# A nanobody against a MarR family regulator

An arginine projects from a β-strand of the target, a DNA-binding MarR family transcriptional regulator from Hyphomicrobiales, and offers its positive charge to the nanobody studied here. Every structure and binding effect below is predicted by a model, and none is an experimental finding.

Target sequence: MYKLTDSVPYLLNRAGVRIAEVFAQRIAEDDLSVAMYRVLAMLKERRESTLGDLADVVSVEISTLSRLVGTLAKRKLVSRTRPEDNGRIVIVRLTPQGEALTERLMPLAVELERTAVHGMSAEEVAALKNALRRMHSNLPAISAKGKVAG

Starting nanobody: QVQLVESGGGVVQPGRSLRLSCAASGSTKSIASMGWYRQAPGKQRELVASIYIETKYTNYADSVKGRFTISRDNSKNTMYLQMNSLKPEDTAVYYCYAEVKIRSEDDDEDLIRYWGQGTQVTVSS

Predicted starting complex, target first:
Amino acid sequence: MYKLTDSVPYLLNRAGVRIAEVFAQRIAEDDLSVAMYRVLAMLKERRESTLGDLADVVSVEISTLSRLVGTLAKRKLVSRTRPEDNGRIVIVRLTPQGEALTERLMPLAVELERTAVHGMSAEEVAALKNALRRMHSNLPAISAKGKVAG
Amino acid sequence: QVQLVESGGGVVQPGRSLRLSCAASGSTKSIASMGWYRQAPGKQRELVASIYIETKYTNYADSVKGRFTISRDNSKNTMYLQMNSLKPEDTAVYYCYAEVKIRSEDDDEDLIRYWGQGTQVTVSS
């Protein structure tokens, strides 16, 4: 018998929400949302990104991301650069202040992961990560035009 | 308006060094950062190194850390890239860039990026 409370989507969402709530509390002193942190962390990983590419990799609508990036820019944590010959493109990068903040906050994210998987073996954690990646790849990509990208 | 002129490219053997220069002219007081990108044939342009003018903060691609050093001569508005221990994988056209503040008194970090013409670096035996 299928039970919602034993389903993968339910368990995944419940764990994800709890993790986000705990992390939000840990970064509240820095006046950051979890969404803002995700943008900063992704930029640290990618060095720079167009606004469009960044929206795709953090799975956020471009209009929402544009507002988040605007807030981060006003806080001098990111810069928005337009090529001289193409003002339609916006390139986003961490500023030195954004780099420093992200480096200071990353240990909090690492500690949170360690707490969340406490008592799991290295093999269990690796299997969990692999299962999550497989779930993501099993689901079709959905474009703004409703096309499945595969 | 900013103009950038690169120099120092050339052909060298693996393990040797080159020093690239990028001279900036025009509205240079509003430059927030400068740096280098490179583009190998068939590849996307990638960041190599950057330097922020006010803070002197530097950033490097992982592939060049410890081998390349970016620096700036404040008196000449010239940026340098010292490239040591060159490898065939460093072969590319190297482009200098500058990011210029749109509004110098604004707290916003809105910039315009200007490019140099590029200089070829070829590392081959």

Residues are numbered sequentially along each chain, not by an antibody scheme. The arginine is target R93, initially met by binder Y52, Y97 and E99. Nearby, the binder's CDR3 forms backbone hydrogen bonds with target R80, R82 and E84, while CDR2 rests against target P96. Each candidate is made from, and compared with, the parent sequence, meaning the best design so far. Mutations are always in the binder.

## The charged patch around target R93 and E48

The first candidate, R113Y, has much lower predicted affinity, and the model cannot place it reliably. Binder R113 in CDR3 forms a salt bridge with target E48 and backbone hydrogen bonds with target R82 and E84. Tyrosine could make the same backbone bonds but has no charge, suggesting that the salt bridge outweighs any repulsion from nearby target R93.

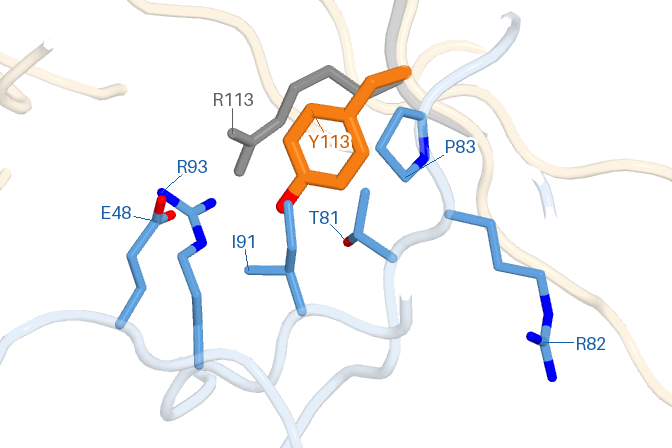
R113Y laid onto the parent's pose near target E48, R82 and R93, with the old side chain gray, the new one orange and target residues blue. Dashes in these pictures mark polar contacts in a single prediction; the text goes by what most predictions agree on, which may be fewer bonds.

Y57T/E99D is predicted to be helpful. In CDR2, T57 keeps the tyrosine's contact with target P96 but loses that with target E99. In CDR3, the shorter D99 gives up target T81 and retains the salt bridge to R93. Binder S33 and S50 gain hydrogen bonds to R93 as Y52 loses one, and binder L47 settles against target R47. A better fit around R93 may explain the gain, though neither mutation can be credited alone. This candidate becomes the parent sequence.

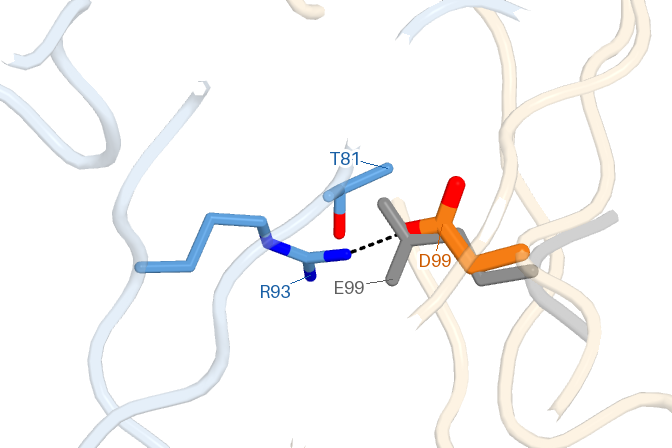
E99D with target T81 and R93.

With R113T, predicted affinity is far lower. No dependable pose emerges. Threonine suits strands and is much smaller than tyrosine, so bulk alone is unlikely to explain both results. What the two replacements share is the lack of a positive charge for target E48.

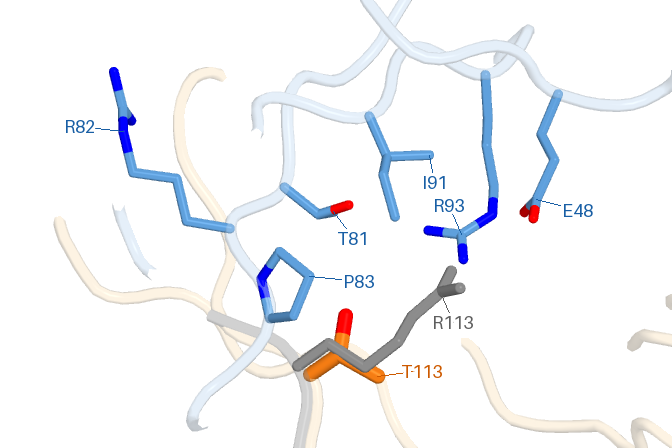
R113T near target E48, R82 and R93.

D99R is predicted to be very harmful, leaving the binder's placement uncertain. It replaces the acidic partner of target R93 with a longer, positive side chain, probably turning attraction into repulsion and crowding.

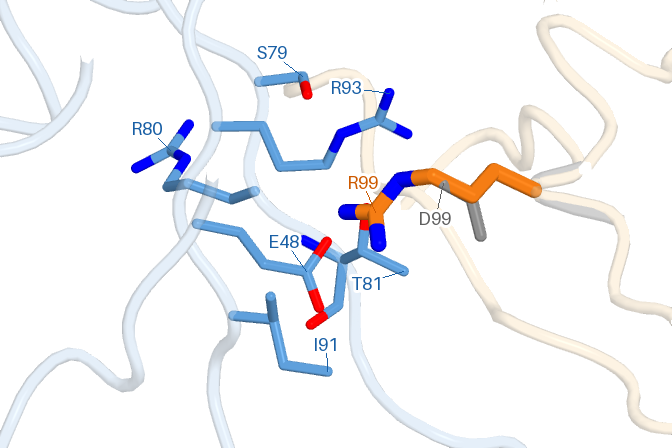
D99R laid onto the parent's pose near target T81 and R93.

## CDR1 and the neighboring CDR3 positions

S30R leaves predicted affinity about the same. Neither side chain at this CDR1 position keeps steady contact with the target, so the new charge apparently finds no partner. Binder Y52 loses its packing against R93 without evident cost. The parent sequence is retained.

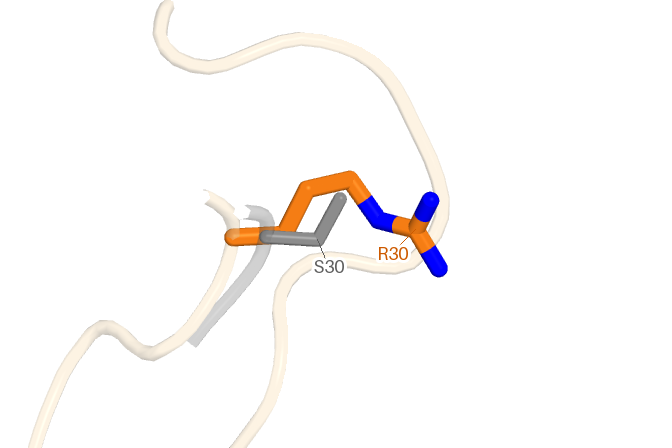
S30R, with no target residue close enough to be drawn.

For Y97V/D99I, predicted affinity is much lower, and no trustworthy complex is obtained. In the parent, binder Y97 hydrogen-bonds to target R93 and D99 pairs with its charge. Valine and isoleucine can do neither, which plausibly leaves the arginine poorly compensated, although their separate costs are unknown.

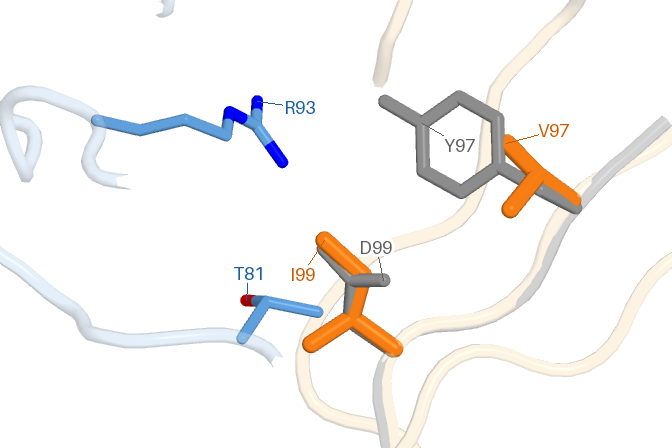
Y97V/D99I laid onto the parent's pose beside target T81 and R93.

## CDR3 along the target strand

I112Y is predicted to be harmful. Binder I112 lies against target E84, and the tyrosine extends this contact to R82. Binder R113 also gains contact with target T81, and W115 forms hydrogen bonds with target E84 and D85. However, binder T57 leaves P96 and Y114 leaves E84. The larger ring may shift the binder, trading established contacts for less useful ones.

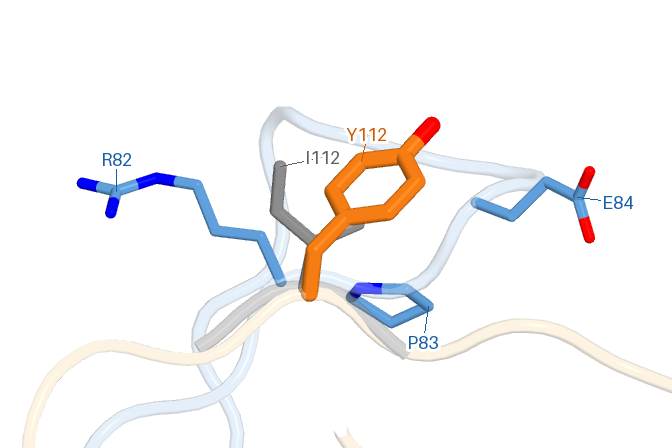
I112Y with target R82, P83 and E84.

Predicted affinity is also lower for E109Y/L111Y. In the parent, binder E109 touches target A73, forms a salt bridge with K76 and pairs its backbone with R80. Y109 instead meets target R82, V90 and the backbone of G87. Y111 preserves the leucine's backbone bonds and T81 contact and adds target S79. Elsewhere, binder D110 takes up backbone bonding to R80, and Y52 replaces S50 as a hydrogen-bond partner of R93. The lost salt bridge is a possible cause, but the two mutations are not separated.

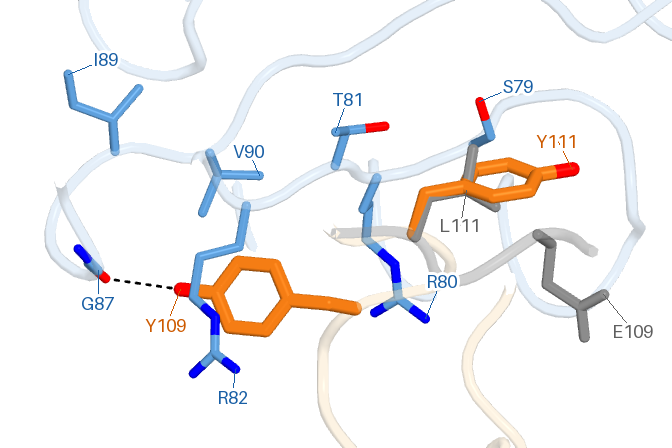
E109Y/L111Y, with the old binder laid onto the new pose, near target S79, T81, R82, G87 and V90.

T57Y/R113P is predicted to be severely harmful, with no reliable binding geometry. Position 57, which faces target P96, merely regains the tyrosine of the starting design, so proline is the likelier cause. It removes the charge that pairs with target E48 and lacks the backbone NH used in strand pairing.

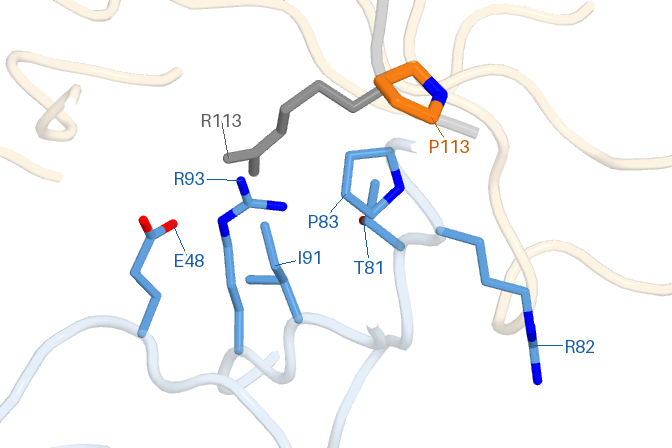
R113P near target E48, R82 and R93.

## CDR2 and the surface around target P96

The candidate Y52S/D110Y has lower predicted affinity. Binder Y52 covers target R93 and P96 and hydrogen-bonds to the backbone of L94, whereas serine makes no lasting contact. In CDR3, Y110 lies against target R80, R82 and V90 but forfeits the aspartate's salt bridge to R80. Binder S50, T57 and E109 also lose their respective contacts with R93, P96 and the R80 backbone. Either mutation could account for the decline.

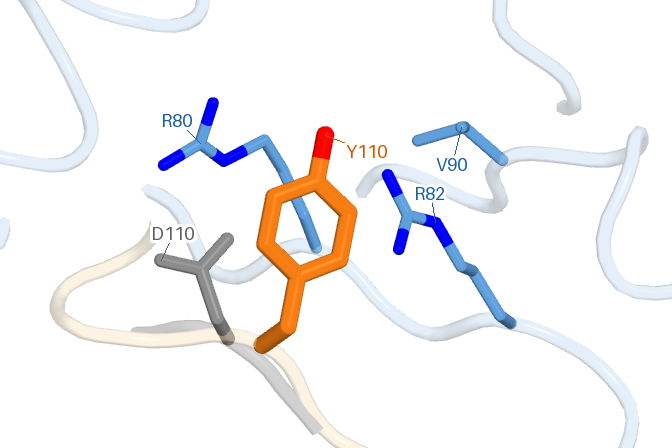
D110Y with target R80, R82 and V90.

Y52W gives higher predicted affinity. Tryptophan loses the hydrogen bond to target L94 but keeps contact with R93 and P96 and adds T95. Broad aromatic rings stack well against arginine and proline, so wider coverage probably more than repays the lost bond. This single mutation is carried into the new parent sequence.

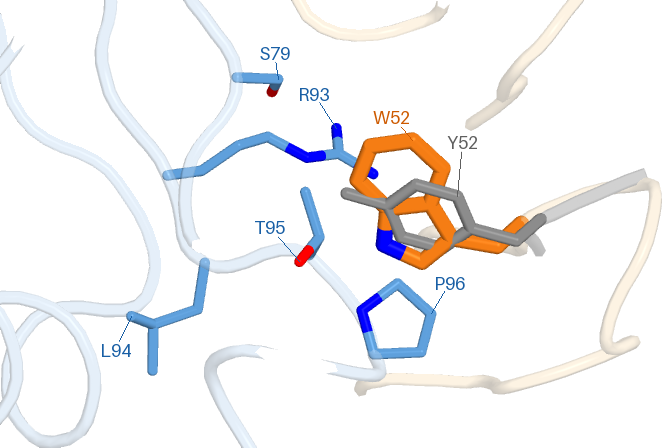
Y52W with target R93, L94, T95 and P96.

## The rim of the interface

S30R/I53V is predicted to be harmless but brings no gain. Neither position, in CDR1 and CDR2 respectively, engages the target steadily before or after mutation, which fits the neutral result. The pair is not kept.

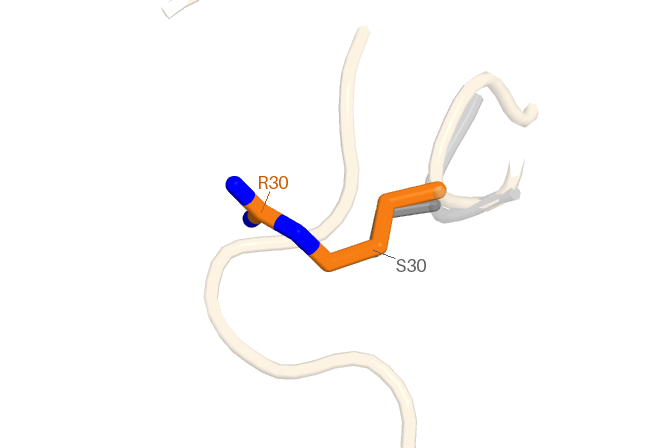
S30R, with no target residue within drawing range.

With D107Q/Y114R in CDR3, predicted affinity is lower. Position 107 exchanges a glancing contact with target K76 for one with K74. R114 stays against target E84, as the tyrosine did, and adds a salt bridge to it. Binder D62 gains a salt bridge to target R47, and E109 gains packing against K76 and S79. These contacts do not explain the decline.

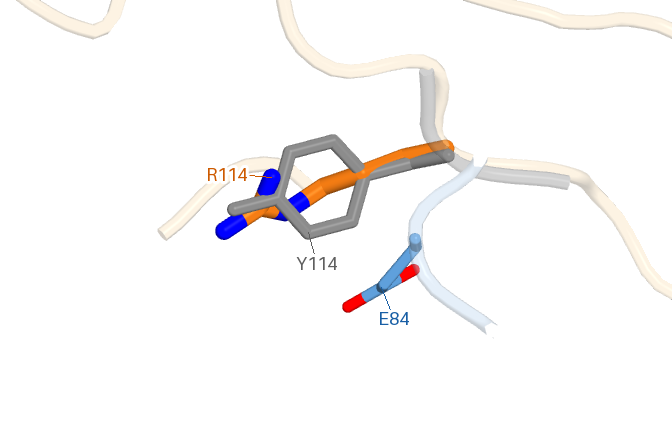
Y114R with target E84.

D107E makes no appreciable difference to predicted affinity. The longer acid only brushes target K74 and K76, probably too loosely to matter. Binder Y60 and D62 gain a backbone hydrogen bond and a salt bridge, respectively, with target R47, yet the parent sequence stands.

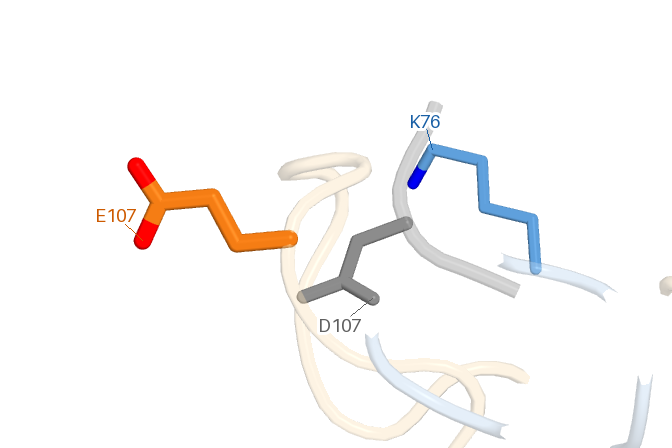
D107E beside target K76, with the old binder laid onto the new pose.

Predicted affinity is essentially unchanged by N59S/D108T. In CDR2, S59 hydrogen-bonds to target R47 where asparagine rested against it, apparently an even exchange. In CDR3, position 108 only grazes target K76 and S79 with either side chain. Neither mutation is adopted.

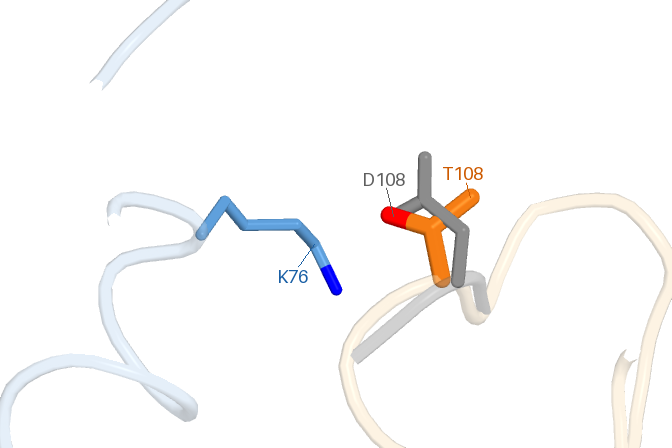
D108T beside target K76.

## What the target wants from a binder

The best design carries Y52W/Y57T/E99D. Its predicted affinity is much higher than that of the starting nanobody, and its modelled interface is moderately confident.

Final nanobody: QVQLVESGGGVVQPGRSLRLSCAASGSTKSIASMGWYRQAPGKQRELVASIWIETKTTNYADSVKGRFTISRDNSKNTMYLQMNSLKPEDTAVYYCYADVKIRSEDDDEDLIRYWGQGTQVTVSS

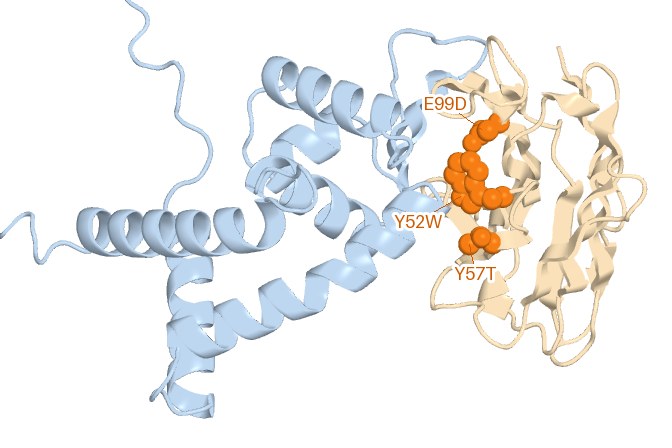
The final complex, with the target pale blue, the binder pale orange and side chains that differ from the start shown as orange spheres.

The predictions favor matched charges at the center of the site. Target R93 is best served by an acid at binder position 99, supported by hydrogen bonds from Y97 and S33, while target E48 calls for arginine at 113. They also favor a large aromatic at 52, with tryptophan spanning target R93, T95 and P96, and threonine at 57 fits alongside it.

In CDR3, the predictions favor preserving the backbone pairing with target R80, R82 and E84, along with I112. Keeping binder E109 and D110 opposite target K76 and R80, and Y114 against E84, is prudent, though each was changed only in combination. Positions 30, 53, 59, 107 and 108 appear to tolerate some variation without gain. The changes to avoid are a positive charge at 99, loss of the polar groups at 97 and 99, replacement of R113, and extra tyrosines along the paired strand, where new contacts do not bring higher predicted affinity.